# Substitutions in a minibinder against tyrosine recombinase XerD

The surface of XerD covered by the starting binder combines a hydrophobic patch on helices, an extended loop and a cluster of positively charged side chains. The binder, 79 residues long, lays two helices across it. All structures and outcomes here are computed rather than measured, with each verdict resting on a predicted interface.

Target sequence: MHGLIADFIHYLDVERGLARTTQVSYQQDLTTFMAWLSDQKQTTFPEDFGVIQAFLKHQNDTKAPASVSRMISALRKFYRFLLREGAIKSDPMTKIDTPKKAQHLPATLSGTEIDALMAKPDTTKPLGLRDRAIFELMYATGLRVSEVVGLRLDQLHLAMNLLQVTGKGDKERLVPISPQAADWVNRYLQESRPRLIKHQQPKAVFVNFHGHALTRQVIWKNLKAYIASVGIEKDVTPHTLRHSFATRLLENGADLRVVQELLGHSDISTTQIYTHLSNQHLVAVYHKTHPRG

Starting binder: MTLHELYSFLVELMEELHDLRDFLRKKQRELERVGDKGSPEARELRQIIEQARLAIGQVKREMEQVQREIERAREAARQ

Co-folded model of the target and the binder:
């Protein structure tokens, strides 16, 4: 039992990028559950709904309603993890209604923190203008750092506010961008990139000081430096940042389905959706709902 | 919950829904590769697929509840 909780916390850290405070909260709740199971002589995580009901009744009798709601949310996420890992074959938590209060909330950057981060690069310098264009692109599109690194000049269709993006398994998808993001990328291409590449002709959009394609590590290192420089003390990971950008897009009226496709990067579903929708329709929906459009 | 927290939770649910759908598709492909559809292996895969579908349905209901709460909070802010 103890090892599966450790595996889950590792999953939250690595695969979901949740903040450490959220991870600690999950670990505390699941440790409470494990301790109760041990007192009930259970040696494995139960698939029996009756055992779950007994635990939740005990929690209701001894804990505040908010604590019970957080416990239910933790158990639902943990049991979904156990199912996906093959540790269980039946998820008893599917029979429990969703609590309306107190959830395990992912740590995110506030809108003010995002705005400060976006404005921090010195756009009078070639590398600062590049970094601003990268941030505006990531914010507008929800692209992963690996996708930004891999972006080639022939994938830009900025006049149509579209990008072709190569994802996992060499699958390509069309991604709309805001006019503001397109403008920042155009400014980078006109005012910064020629100074960085000099006589070279790299196919990569974003290049380093020597005119070579950036790496994921370099983008992340630069981003962490900017985060620190604006005074953000939160534990920010690539997944936390992407989550924060997606949250901000939804707050500002982005279509749920579009954000879902941008985040839920999939080989076949994404390609089929964009192929079926006209480019004009997708761009129109995106511009109407995108916060910077 | 604040509007920011509601939207953040909605994003978390969207990511979980994607993971469950990906898992479901993987298990469906595994079932298609099983030669003996009556085997214990095939029965186990069908049980796992059913459980994945139930979990997906639950996440979708959670998302609907959060969206309704977002709508109520937005309406309250406009008043």
């Amino acid at each position: 039992m103890h090892g599966l909780i450790a595996d889950f916390i590792h999953y939250l850290d690595v695969e979901r990028g949740l903040a450490r405070t959220t991870q600690v909260s999950y670990q505390q709740d699941l440790t409470t559950f494990m301790a109760w199971l041990s007192d009930q002589k259970q040696t494995t995580f139960p698939e029996d709904f009756g055992v779950i009901q007994a635990f939740l009744k005990h929690q209701n009798d001894t804990k505040a309603p908010a604590s019970v709601s957080r416990m239910i949310s933790a158990l639902r996420k943990f049991y979904r993890f156990l199912l996906r890992e093959g540790a269980i074959k039946s998820d008893p938590m599917t029979k429990i209604d969703t609590p309306k209060k107190a959830q395990h909330l992912p740590a995110t950057l506030s809108g003010t923190e995002i705005d400060a981060l976006m404005a921090k690069p010195d756009t009078t310098k070639p590398l600062g203008l590049r970094d601003r264009a990268i941030f505006e692109l990531m914010y507008a599109t929800g692209l992963r750092v690996s996708e930004v690194v891999g972006l080639r000049l022939d994938q830009l269709h900025l006049a149509m506010n579209l990008l072709q993006v190569t994802g996992k398994g060499d699958k390509e998808r069309l991604v709309p961008i805001s006019p503001q993001a397109a403008d920042w990328v155009n400014r980078y291409l006109q005012e910064s990139r020629p100074r960085l590449i000099k006589h070279q002709q790299p196919k990569a959009v974003f290049v380093n000081f020597h005119g070579h394609a950036l790496t994921r590590q370099v983008i992340w290192k630069n981003l962490k430096a900017y985060i620190a420089s604006v005074g953000i003390e939160k534990d920010v990971t690539p997944h936390t940042l992407r989550h924060s950008f997606a949250t901000r897009l939804l707050e500002n009226g982005a279509d749920l389905r579009v954000v879902q496709e941008l985040l839920g990067h999939s080989d076949i579903s994404t390609t089929q959706i964009y192929t079926h929708l006209s480019n004009q329709h997708l761009v129109a929906v995106y511009h109407k709902t995108h916060p910077r459009g | 919950m604040t509007l920011h927290e509601l939207y953040s939770f909605l994003v978390e649910l969207m990511e979980e829904l994607h993971d469950l759908r990906d898992f479901l598709r993987k298990k469906q492909r595994e079932l298609e590769r099983v030669g003996d559809k009556g085997s214990p292996e095939a029965r186990e895969l069908r049980q796992i697929i059913e459980q994945a579908r139930l979990a997906i349905g639950q996440v979708k209901r959670e998302m609907e509840q959060v969206q309704r709460e977002i709508e109520r909070a937005r309406e309250a802010a406009r008043q």

On the binder's first helix, Y7, L10, V11 and M14 cover the patch around target A246, L250 and L256, while E12, E15, E16 and D19 pair with positive charges. Below, target residues are marked "target" or "XerD", and all others are the binder's. Each step starts from the best design so far and is compared with it.

## Step 1: S8D, F9M, V11Y, H18Y

Q: What happens with S8D, F9M, V11Y and H18Y, all on the first helix?

A: The variant comes out far behind in the prediction and is dropped. Previously, S8 hydrogen-bonds to target H243, F9 and H18 touch target loops, and V11 nestles against target H243, A246 and T247. The variant cannot be placed reliably. Tyrosine may be too bulky for the valine's site, but no substitution is tested alone.

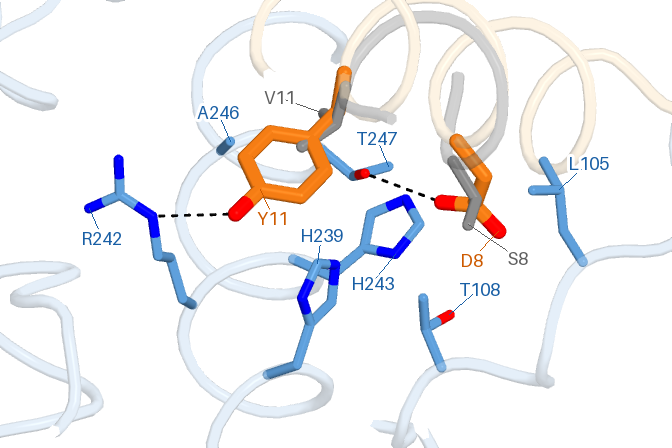
V11Y and S8D near target H243, A246 and T247, with old side chains gray, new ones orange and target residues blue. Only one of the repeated predictions is pictured each time, with dashes for its possible hydrogen bonds; some don't hold up in repeat predictions, and the text doesn't count them.

## Step 2: S8Y, E15T, L17Q, L54I

Q: How does the binder fare with S8Y, E15T, L17Q and L54I?

A: It falls behind, so the starting design stays. The substitutions remove the serine bonded to target H243 and the charge paired with target R16, and alter leucines near target Q260 and T94. Losing those polar contacts could matter, though there is no dependable new pose to check.

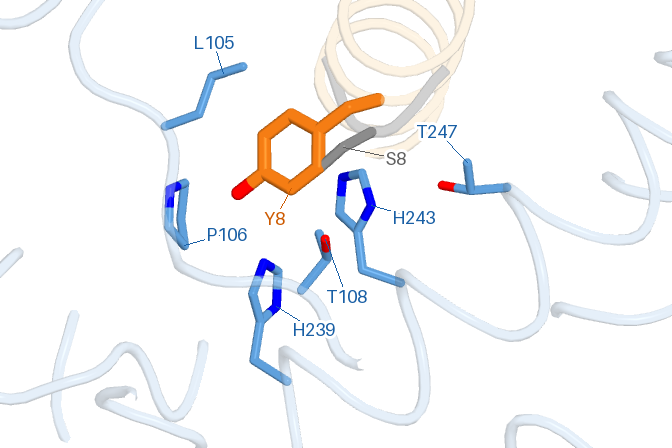
S8Y beside target H239, H243 and T247.

## Step 3: F23H, E44D

Q: What comes of F23H on the first helix and E44D on the second?

A: The pair comes out ahead in the prediction, and both are carried forward. F23 lies against target L83 and R84, whereas the more polar histidine touches only the arginine. The shorter D44 preserves the salt bridge to target K89. Elsewhere, E15 gives up target R16 and gains a hydrogen bond to target H265. Neither substitution can take sole credit.

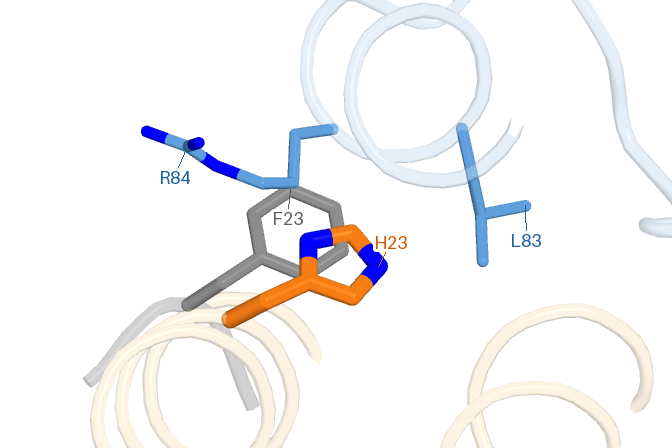
F23H beside target L83 and R84.

## Step 4: F9Q, E16D, H23F, V66T

Q: Where do F9Q, E16D, H23F and V66T leave the design?

A: About level, and none is kept. Q9 only grazes the loop that F9 rests on, while D16 still pairs with target K77 and R80, suggesting that either acid can reach them. F23 regains target L83, and position 66 has no lasting contact in either form.

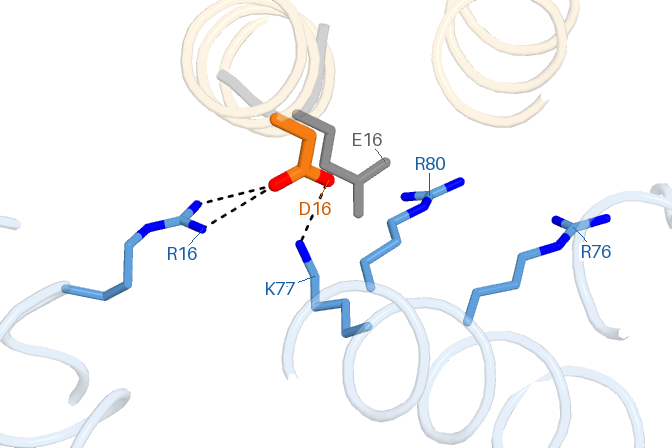
E16D among target R16, R76, K77 and R80.

## Step 5: H4K

Q: What does H4K do at the start of the first helix?

A: It puts the design behind, so H4 stays. Histidine hydrogen-bonds to target T108, R248 and E251. Lysine forms a salt bridge with target E251 but brings its positive charge close to target R248. That repulsion and the lost hydrogen bonds probably outweigh the new pairing.

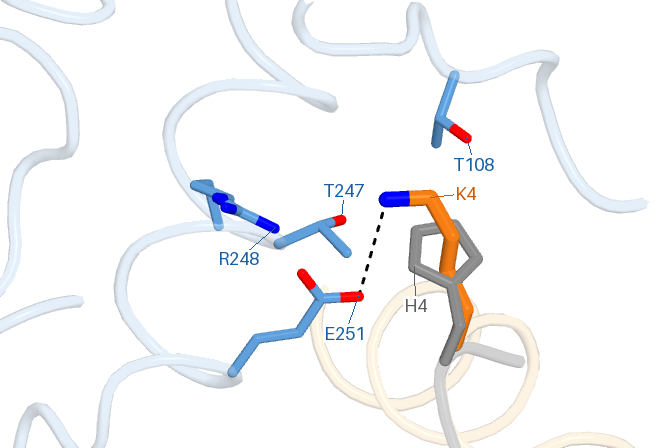
H4K near target T108, R248 and E251.

## Step 6: L17A

Q: Does L17A, a smaller side chain on the first helix, change the prediction?

A: The result is a near tie, and L17 remains. Leucine only brushes target Q260 and alanine makes no consistent contact, so this side chain seems to contribute little to the interface.

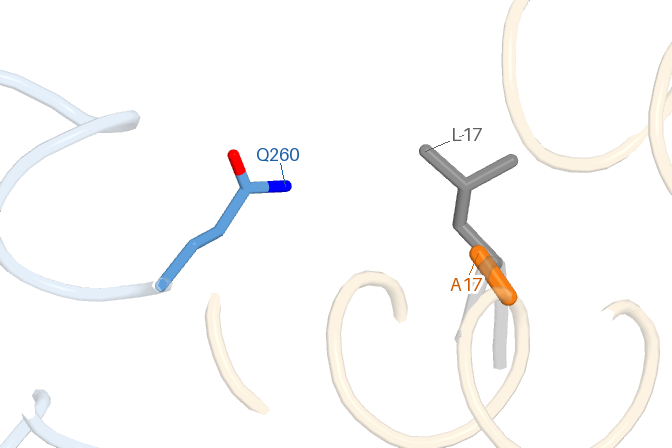
L17A beside target Q260.

## Step 7: H4Y, E16F, L54F, Q58E

Q: What follows from H4Y, E16F, L54F and Q58E across both helices?

A: The prediction puts this set far behind, and it is discarded. It replaces the hydrogen-bonding H4, removes the acid paired with target R76, K77 and R80, and alters two residues near target T94. Phenylalanine cannot supply those salt bridges, but with the new pose uncertain, the cause remains open.

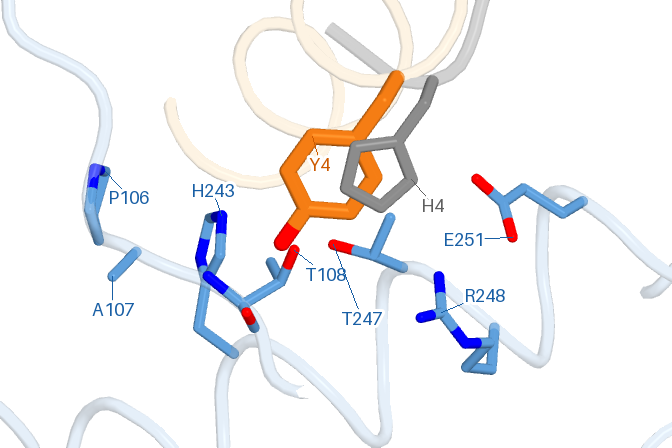
H4Y near target T108, R248 and E251, with the variant laid onto the earlier design's pose.

## Step 8: Y7H, E15K, D44N, Q65M

Q: How do Y7H, E15K, D44N and Q65M perform together?

A: They come out far behind and are not kept. Beforehand, Y7 covers target L250 and E251, E15 pairs with target R242, D44 pairs with target K89, and Q65 skims target K100. No trustworthy pose emerges afterward. Reversing a charge beside an arginine is one plausible cause among several.

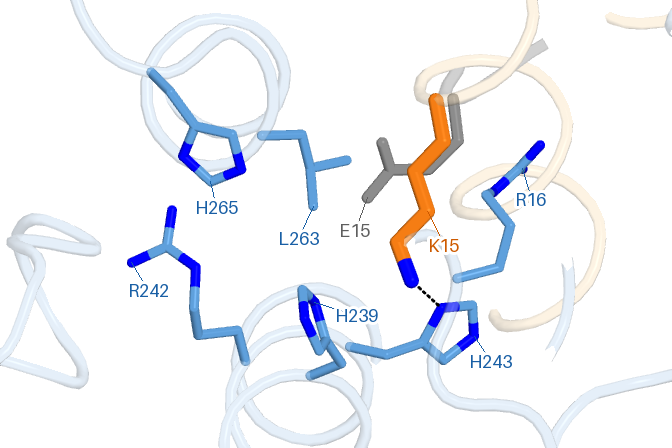
E15K near target R16, R242 and H265.

## Step 9: F9K

Q: What is the effect of F9K on the first helix?

A: Lysine comes out ahead and joins the best design so far. Phenylalanine touches target Q103 and L105, while lysine keeps only the leucine contact, presumably through its hydrocarbon stem. The ring appears dispensable, although the contacts do not explain the gain.

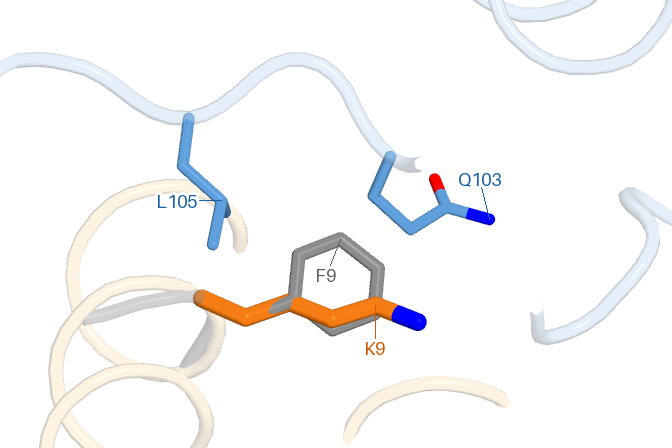
F9K beside target Q103 and L105.

## Step 10: H18T

Q: How does H18T, midway along the first helix, compare?

A: It finishes behind and is set aside. Both side chains rest against target H265, and threonine even adds a hydrogen bond to it. The contacts leave the loss unexplained, a reminder that an extra hydrogen bond need not improve a design.

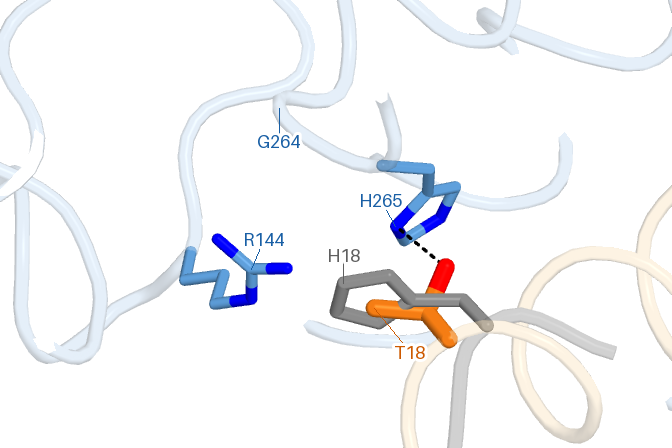
H18T near target R144, G264 and H265.

## Step 11: H18G

Q: What does H18G do at the same position?

A: Glycine comes out ahead in the prediction and is adopted. Its contact with target H265 is much fainter than histidine's, while R21 now settles against target D267. Glycine usually destabilizes a helix, so the benefit may come from leaving room for this XerD loop.

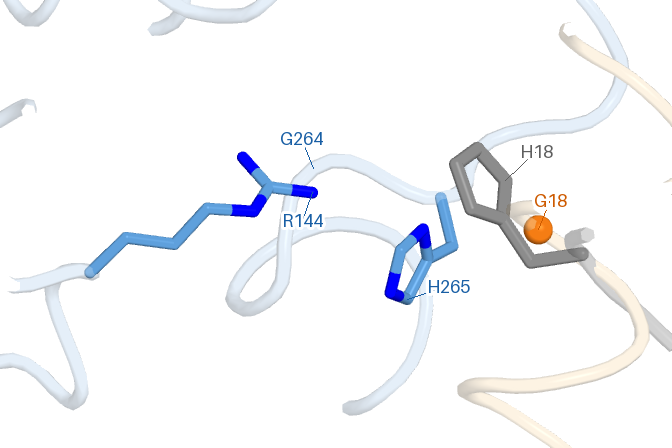
H18G near target R144, G264 and H265.

## Step 12: R21Q

Q: What happens when R21Q removes a charge one turn farther along?

A: The designs run about even, and R21 is retained. Arginine forms a salt bridge with target D267, whereas glutamine merely grazes target H265. That bridge seems to add little, perhaps because water competes for both charges.

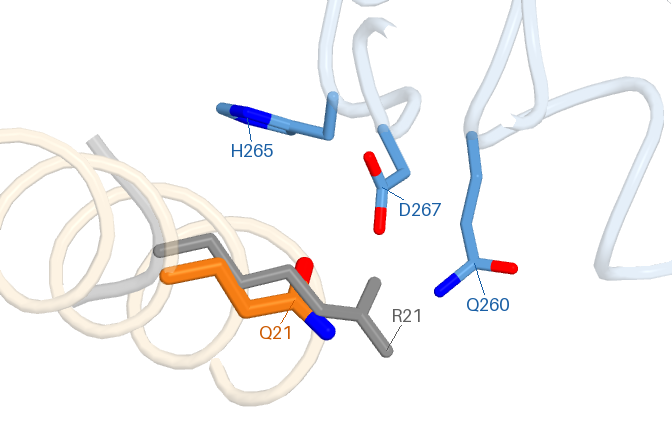
R21Q near target Q260, H265 and D267.

## Step 13: M14I, E16Q, D19E, A55I

Q: What results from M14I, E16Q, D19E and A55I?

A: This variant comes out ahead, and all four are carried forward. The binder shifts on XerD. I14 keeps methionine's contacts with target L256 and Q260 but loses target V259. Q16 gives up the salt bridges to target K77 and R80, and the longer acid at position 19 switches from target R16 to target K168, also touching target P99.

On the second helix, I55 reaches target I72 and T98, where alanine has no stable contact. New hydrophobic packing may offset the lost charge pairs, but the four contributions cannot be separated.

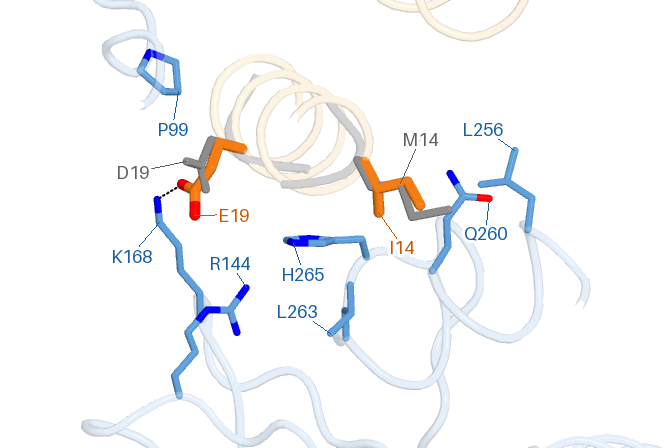
M14I and D19E near target P99, K168, L256 and Q260, with the old binder laid onto the new pose.

## Step 14: Q47G

Q: How does the design respond to Q47G on the second helix?

A: It stays roughly level, so Q47 remains. Glutamine lies against target F49 and has a backbone hydrogen bond with target Q53, which glycine hardly reaches. I48 picks up contact with target F49, possibly compensating.

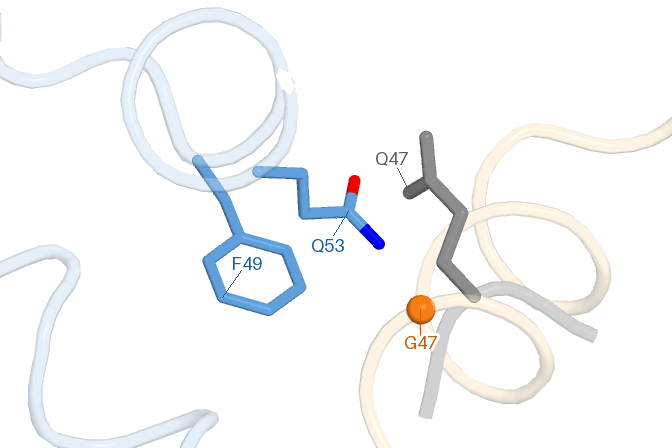
Q47G beside target F49 and Q53.

## Step 15: G18H

Q: What does G18H, restoring the original histidine, do in the shifted pose?

A: It comes out far behind in the prediction, and glycine stays. Histidine presses on target G264 and H265, a loop that glycine scarcely meets, and E15 loses its hydrogen bond to target H265. H4 and L20 also lose packing contacts. The ring may hold the helix away from its other partners.

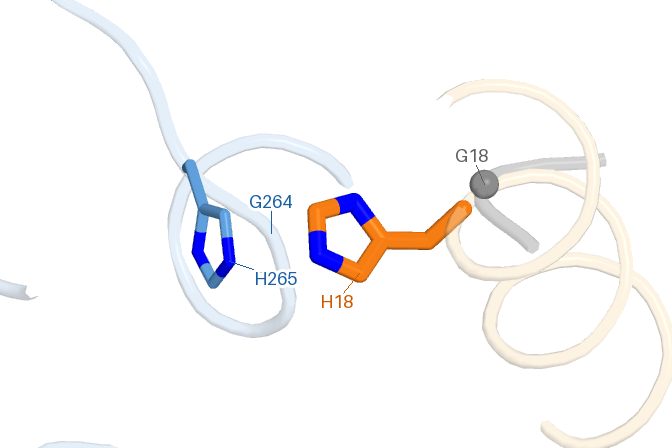
G18H beside target G264 and H265.

## The resulting design

The best design overall comes from step 13. It carries F9K, M14I, E16Q, H18G, D19E, F23H, E44D and A55I, and comes out far ahead of the start, with a confidently predicted interface.

Final binder: MTLHELYSKLVELIEQLGELRDHLRKKQRELERVGDKGSPEARDLRQIIEQARLIIGQVKREMEQVQREIERAREAARQ

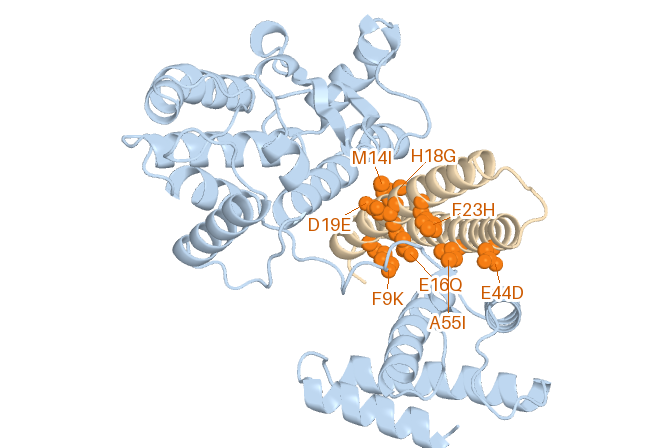
The whole final complex, with XerD pale blue, the binder pale orange and side chains that differ from the start as orange spheres.

## What XerD wants from a binder

The predictions favor hydrophobic side chains at binder positions 7, 10, 11 and 14, covering the patch around target A246, L250 and L256. Polar contacts flank them: H4 with target T108 and E251, a small S8 with target H243, and acids at 15 and 19 with target R242 and K168. Glycine is the preferred residue of those tried at 18, and lysine is favored over phenylalanine at 9. On the second helix, the favored design sets hydrophobic I55 against target I72 and polar Q58 against target N60.

The predictions argue against lysine at 4 and histidine or threonine at 18. Bulky residues at 8 or 11 and a positive charge at 15 are also suspect, though tried only alongside other substitutions. Positions 17, 21 and 47 appear more forgiving.